The target was the damage-inducible protein DinB from Chloroflexota, possibly a single domain of it: MFRHQFDYHWHTTFRLLDLAANLIEADYQGHPGYGHGSIHSLLVHLLQTDWAWRQALETGLQQPPLPAEGFPNLMAVKGGFLAEKAAWGSFLDGLAPEEVETEITLTTRRGNPVEFPRWRILQHVVLHGMQHHSELARRLTEHGQSPGNIDFIFYPASAS

The starting design was a 64-residue minibinder: MSKKKKKVEKEIKDLLKGAEYPFKQIGKIIKKRGKLSKRQKKAIKEFLKDFGKELKKLLKKLKE

Here is the predicted structure of the unmutated complex.
């Protein structure tokens, strides 16, 4: 059931956002020399990707990324995720169970058609989120802000 | 005192600014379809509930 997986995705994202709020700016914006850059840039990338796949599913078009200038700090990123969580909830509520198995044709930015079953895109968003959640959790732990156990198998038992 | 209030006001403005982009897409849907579905109205209510919780957290900082 994708609903449960997306609930986990938002729960974990907001838990990590709340921990990141405890960092001094130098640690939040600092570049470690590996991975996808700063904690800030990882969070912006996750938001951009969540937004982009929802646009693809809702419109059939690959959109340019959200401009990073719109998300200059943690609070702006949190605002983006609050709204994105709500927009994804609306999309998922409108998706009939039989539509999950059907293909969608997406038009890339180059204008080329590509086809994916909707479930594969949905699964990709959750798995991509886990990839970045894992890196964020490690980075936050290096700064004394460990989220502890974020294993999917224990959600919602790890949710409050 | 004044600095603390200014910081909280900035945090509220930043939170709203970040939410602006996803809601612009909902606005485009309204223009194309003429109105919100029942599920879209529920999603907006859930956003406002979550936003209200975050706003309460920020306002509590003024009591400190």
């Amino acid at each position: 059931m994708f609903r449960h997986q997306f609930d986990y995705h938002w729960h974990t994202t907001f838990r990590l956002l709340d921990l990141a709020a405890n960092l001094i700016e130098a640690d939040y914006q600092g570049h470690p020399g590996y991975g996808h850059g700063s904690i800030h840039s990882l969070l912006v990338h996750l938001l951009q990707t969540d937004w982009a796949w929802r646009q693809a599913l809702e419109t059939g078009l690959q959109q340019p990324p959200l401009p990073a200038e719109g998300f200059p700090n943690l609070m702006a990123v949190k605002g983006g995720f609050l709204a994105e969580k709500a927009a994804w909830g609306s999309f998922l509520d409108g998706l009939a169970p039989e539509e999950v198995e059907t293909e969608i044709t997406l038009t890339t930015r180059r204008g080329n058609p590509v086809e994916f079953p909707r479930w594969r895109i949905l699964q990709h968003v959750v798995l991509h989120g886990m990839q970045h959640h894992s890196e964020l959790a490690r980075r936050l732990t290096e700064h004394g802000q460990s989220p502890g156990n974020i294993d999917f198998i224990f959600y919602p038992a790890s949710a409050s | 005192m004044s600095k603390k209030k200014k910081k909280v006001e900035k945090e509220i403005k930043d939170l709203l600014k970040g939410a602006e982009y996803p809601f612009k897409q909902i606005g485009k849907i309204i223009k194309k379809r003429g109105k919100l579905s029942k599920r879209q109205k529920k999603a907006i209510k859930e956003f406002l509930k979550d936003f209200g919780k975050e706003l309460k957290k920020l306002l509590k900082k003024l009591k400190e």

The site was a mostly helical patch of DinB, where small residues such as Gly79, Gly80 and Ala83 lay beside hydrophobic Phe71, Met75 and Leu82 and charged Lys78, Lys85 and Asp93. The binder laid two helices across it. All structures and outcomes described here were computed, not measured. Each step altered the baseline, meaning the best binder up to that point.

The first step combined p.Pro22Met in the binder's first helix with p.Lys41Glu in its second. Pro22 had rested against target Ala83, while Lys41 had no lasting contact with DinB. The pair was predicted to boost binding, and both changes entered the baseline. Met22 still met Ala83, and Glu41 stayed off the target. Methionine probably suited the helix better than proline, though this step alone could not assign credit.

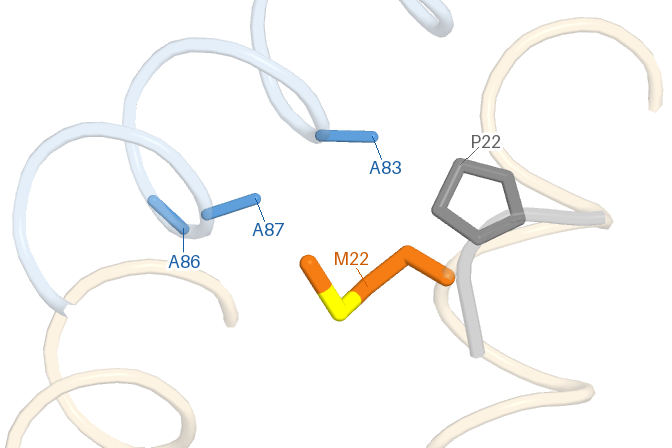
The p.Pro22Met change, overlaid near target Ala83, Ala86 and Ala87, with the old side chain gray, the new one orange and target residues blue. These views use one predicted model apiece and draw its polar contacts as dashes; the description keeps to bonds found in a majority of the models.

Next, p.Phe47Tyr added a hydroxyl to a second-helix ring that lay against target Leu82 and Ala83. By the model, the variant was much less likely to bind, so Phe47 stayed. Tyrosine kept the same neighbors, which suggested that the cost came from placing a polar group in greasy surroundings.

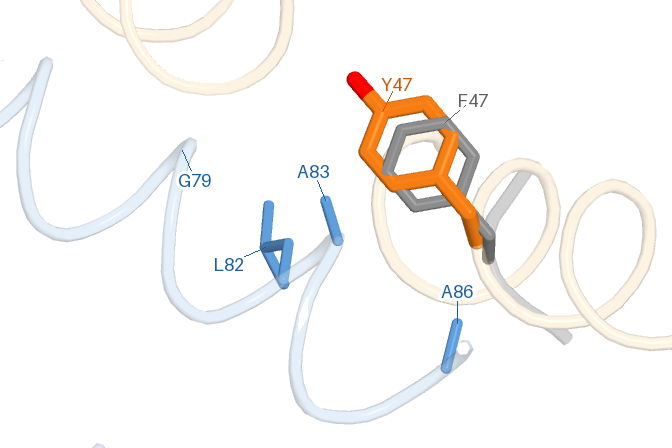
The p.Phe47Tyr change beside target Gly79, Leu82, Ala83 and Ala86.

The change p.Met22Pro restored the original proline, replacing the methionine on target Ala83 while leaving binder Glu41 in place. It was predicted to diminish binding and was dropped. Proline touched target Ala83 and Glu84, and binder Leu15 gained contact with target Leu82, so lost contacts were not the explanation. Methionine mattered in its own right, perhaps because proline lacks the backbone hydrogen that helps hold a helix together.

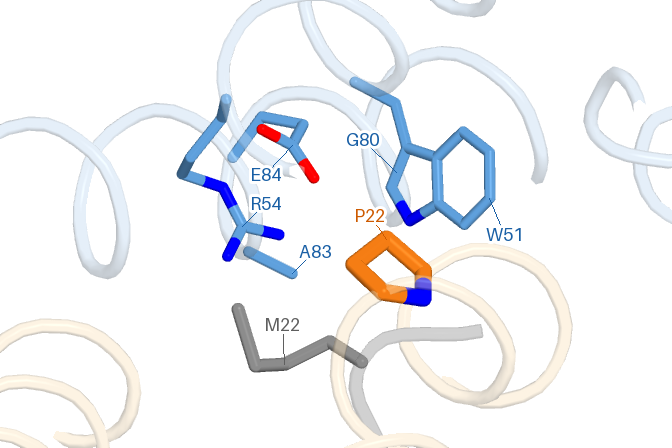
An overlay of p.Met22Pro near target Trp51, Gly80, Ala83 and Glu84.

Two second-helix changes followed, p.Arg39Leu and p.Asp50Trp. Arg39 had hydrogen-bonded to the backbone of target Ser90 and touched target Asp93 and Gly94, while Asp50 had formed a salt bridge with target Lys85. Predicted binding fell sharply, and neither change was kept. The model could not place this binder with confidence. Trading charged contacts for hydrophobic side chains may have removed its anchors, but the two effects could not be separated.

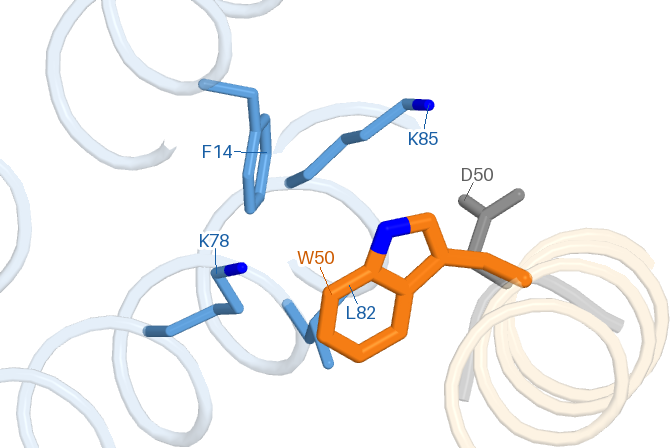
The p.Asp50Trp change, laid onto the earlier pose near target Phe14, Lys78, Leu82 and Lys85.

Farther along that helix, p.Glu54Ala shortened a glutamate that formed a salt bridge with target Lys78 and touched target Leu82, but also sat near the like charge of target Asp18. The change was predicted to diminish binding greatly, and Glu54 remained. The binder adopted a different pose, with Ala54 against target Ala83. The glutamate's contacts apparently helped position the helix and outweighed any repulsion.

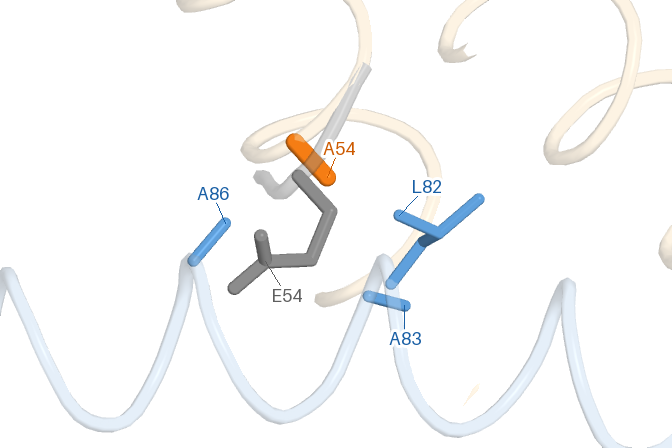
An overlay of p.Glu54Ala near target Leu82, Ala83 and Ala86.

With p.Phe47Leu, the binder's ring on target Leu82 and Ala83 gave way to a smaller, branched side chain. The model rated this variant far less likely to bind, and it was discarded. Leucine reached the same residues, but binder Ala43 gained contact with target Ala87 and binder Leu15 lost target Met75. Taken with the tyrosine result, this suggested that the position needed both phenylalanine's shape and its nonpolar character.

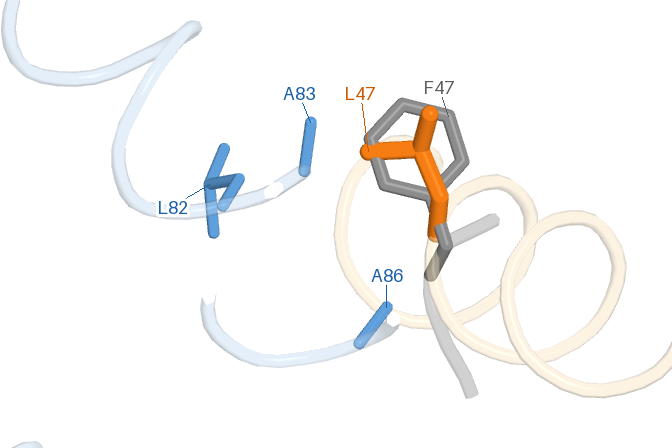
The p.Phe47Leu change facing target Leu82, Ala83 and Ala86.

The next step paired p.Lys42His with p.Glu54Trp in the second helix. Both old residues had made salt bridges, Lys42 with target Asp93 and Glu54 with target Lys78. Together the changes were predicted to diminish binding severely, and the baseline stood. His42 only grazed Asp93, while Trp54 lay against target Lys78 and Leu82 with no charge to offer. The lost charge pairing was a plausible cause, though either change could have dominated.

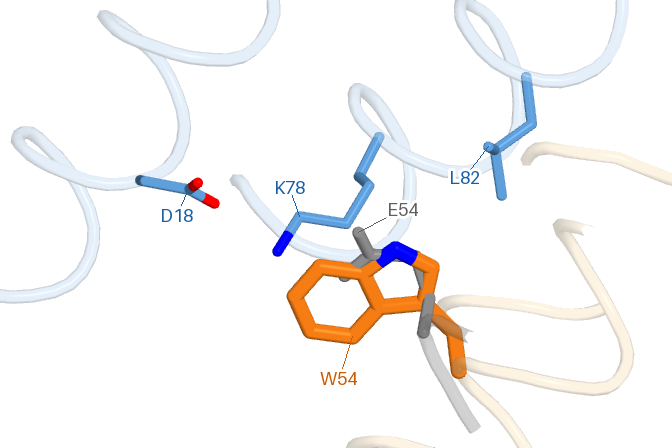
The p.Glu54Trp change with target Asp18, Lys78 and Leu82.

In the first helix, p.Gly18Asn added a side chain where the binder's backbone had hydrogen-bonded directly to that of target Gly80. The variant was much less likely to bind, by the model, and glycine was retained. No reliable pose emerged. Backbones that approach so closely leave little room, so asparagine probably did not fit.

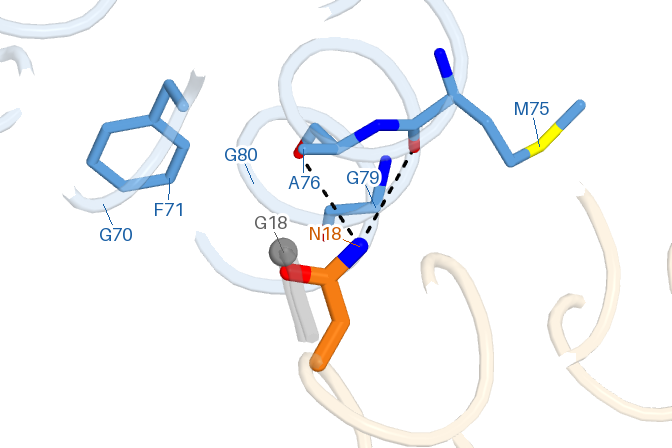
The p.Gly18Asn change among target Phe71, Met75, Ala76, Gly79 and Gly80.

Then came p.Tyr21Phe with p.Asp50Glu. Tyr21, in the first helix, had nestled against target Trp51, Phe71 and Ala83 and hydrogen-bonded to target Glu84 and the Gly80 backbone; Asp50 had paired with target Lys85. The combination was predicted to diminish binding greatly and was set aside. Glu50 kept the salt bridge, whereas Phe21 lost the hydrogen bonds and lay against target Leu66, Pro67, Gly70 and Phe71. That pointed to the missing hydroxyl, without proving it responsible.

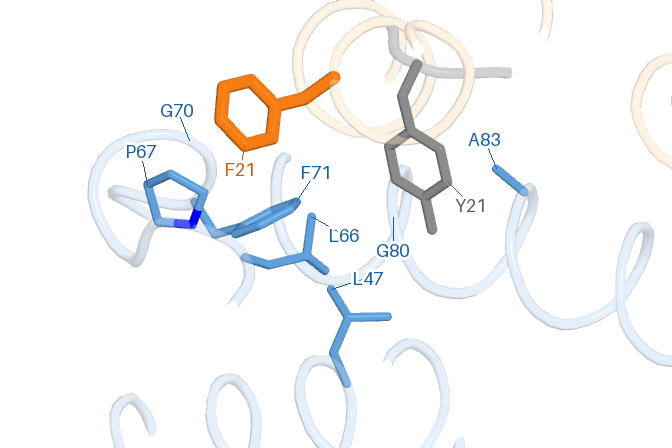
The p.Tyr21Phe change near target Leu66, Pro67, Gly70, Phe71 and Gly80.

Another step joined p.Lys17Ile and p.Met22Leu in the first helix. Lys17 had brushed target Gly70 and Pro72, and Met22 had sat on target Ala83. The model found this design less likely to bind, so neither was adopted. Ile17 skimmed only Gly70 and Leu22 kept Ala83, but binder Ala19 parted from target Gly79, and binder Arg39 no longer rested on target Ser90. The branched side chains may have nudged the binder, although neither could be singled out.

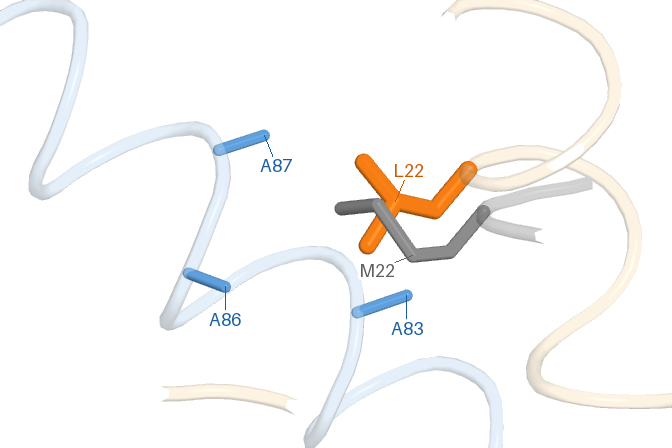
The p.Met22Leu change next to target Ala83, Ala86 and Ala87.

The change p.Ile29Arg put a charge late in the first helix, where isoleucine had made no sustained contact with DinB. It was predicted to boost binding greatly, and Arg29 joined Met22 and Glu41 in the baseline. The arginine made no sustained contact either. Elsewhere, binder Arg39 gained a salt bridge with target Glu58, binder Leu15 met target Leu82 and binder Lys42 met target Ser90, while binder Ala19 left target Gly79. The benefit seemed indirect, perhaps arising from how the binder's helices settled together.

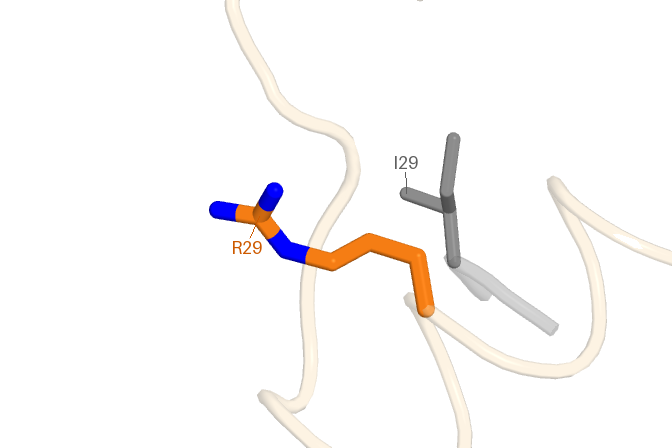
An overlay of p.Ile29Arg, with no target residue close enough to draw.

Near the binder's C-terminus, p.Lys63Ala trimmed a lysine that had no regular partner on the target. Predicted binding was essentially unchanged, and the baseline kept Lys63. Alanine also stayed clear of DinB, consistent with a position outside the interface.

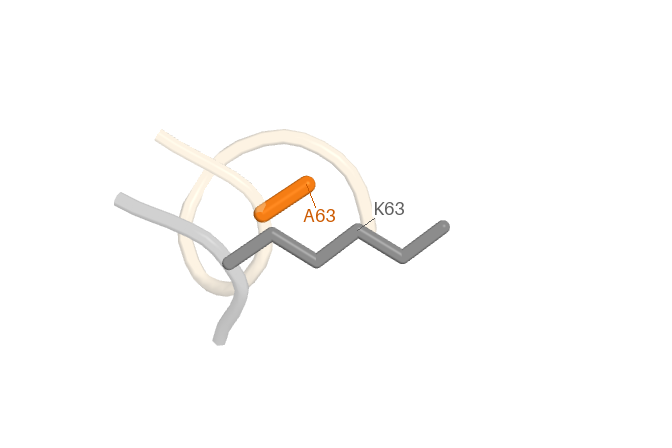
The p.Lys63Ala change, with no target residue within drawing range.

The following step tried p.Asp50Glu alone, lengthening the binder's partner for target Lys85 by one carbon. The variant was about as likely to bind, by the model, and Asp50 stayed. Glu50 made only glancing contact with target Leu82 and Lys85, so a firm salt bridge here seemed dispensable. Although the baseline had since changed, this strengthened the case that p.Tyr21Phe had caused the earlier pair's loss.

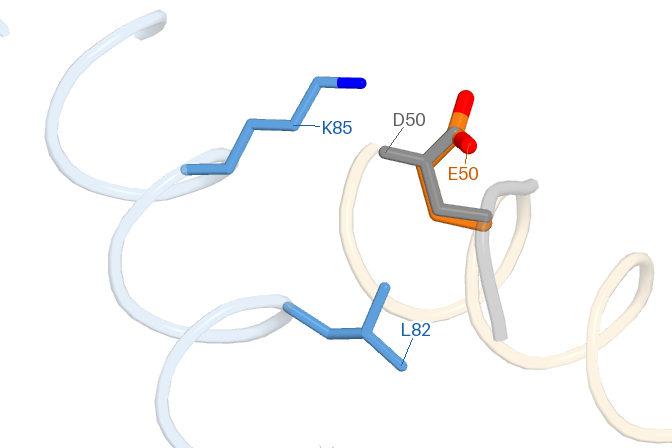
The p.Asp50Glu change beside target Leu82 and Lys85.

At the end of the first helix, p.Arg33Gln neutralized an arginine with no persistent target contact. This was predicted to diminish binding sharply, and Arg33 was kept. Glutamine also stayed off the target, yet binder Gly18 and Tyr21 lost their hydrogen bonds to target Gly80. Tyr21 exchanged target Trp51 for Gly70, and binder Met22 met Trp51 instead. Local contacts did not explain the shift; altered charge or helix packing might have.

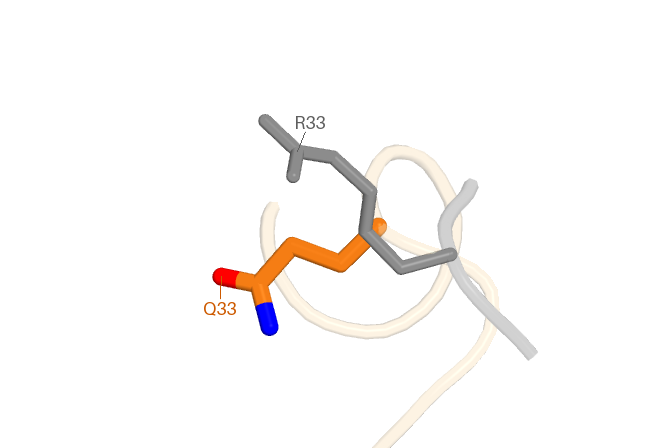
The p.Arg33Gln change, with no target residue near enough to show.

In the same helix, p.Gln25Leu replaced a polar residue that had no stable hold on DinB. The model judged the variant far less likely to bind, leaving the baseline as it was. Leu25 lightly touched target Trp51 and Leu66, while binder Tyr21 moved off Trp51 toward target Pro67 and Gly70. The hydrogen bonds to target Gly80 vanished again, suggesting that a marginal hydrophobic contact had displaced a more valuable arrangement.

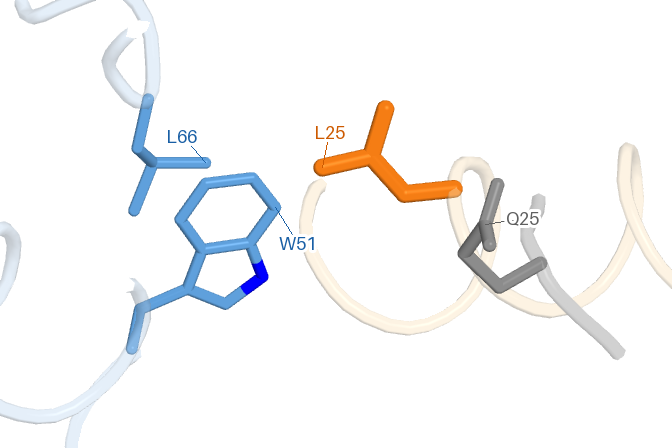
The p.Gln25Leu change near target Trp51 and Leu66.

The change p.Tyr21Val removed the binder ring that touched target Trp51, Leu66, Phe71, Ala83 and Glu84 and hydrogen-bonded to Glu84 and the Gly80 backbone. It was predicted to diminish binding and was not kept. Valine reached only target Gly70 and Phe71, and binder Gly18 lost its backbone bond. Binder Met22 gained contact with target Leu47 and Trp51, perhaps partly compensating for a side chain too short and nonpolar to do tyrosine's job.

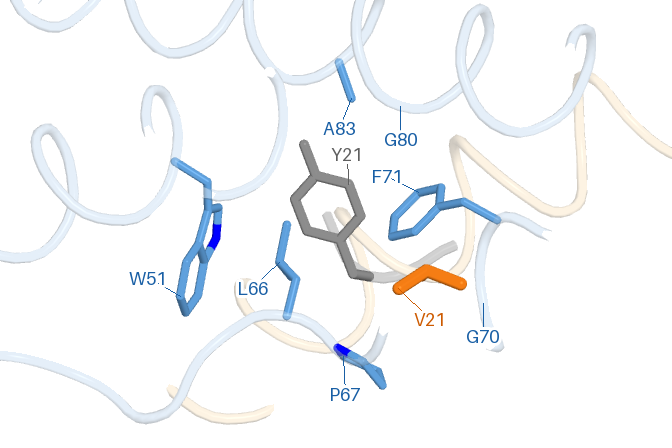
The p.Tyr21Val change among target Trp51, Leu66, Gly70, Phe71 and Gly80.

The best design overall carried p.Pro22Met, p.Ile29Arg and p.Lys41Glu. By the model, it was far more likely to bind than the starting design, and its interface was predicted with confidence.

Its sequence was: MSKKKKKVEKEIKDLLKGAEYMFKQIGKRIKKRGKLSKRQEKAIKEFLKDFGKELKKLLKKLKE

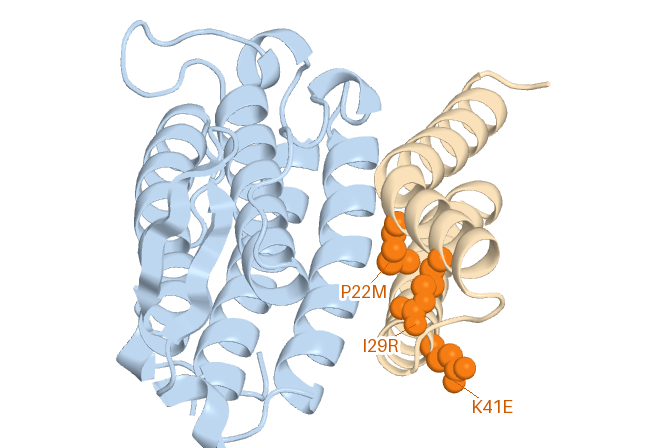
The whole final complex, with the target pale blue, the binder pale orange and side chains that differ from the start as orange spheres.

For this face of DinB, the predictions favored a first helix with glycine at 18, close against target Gly80, and tyrosine at 21, offering a ring to target Trp51 and Phe71 and a hydroxyl for hydrogen bonding. They preferred methionine to proline at binder position 22. Binder Leu15 and Leu58 covered target Met75, and binder Asp14 bonded to target Asn73, though these were never varied.

On the second helix, they favored phenylalanine at 47 over target Leu82 and Ala83, flanked by complementary charges: binder Glu54 for target Lys78 and, on evidence from paired changes only, binder Arg39 and Lys42 for target Glu58 and Asp93. Either acidic residue served at binder position 50. Away from direct contact, the model preferred arginine at binder positions 29 and 33 and glutamine at 25. The things to avoid, by these predictions, were added bulk at 18, a smaller or more polar residue at 47, loss of the acid at 54, and changes that pulled Tyr21 away from its hydrogen bonds.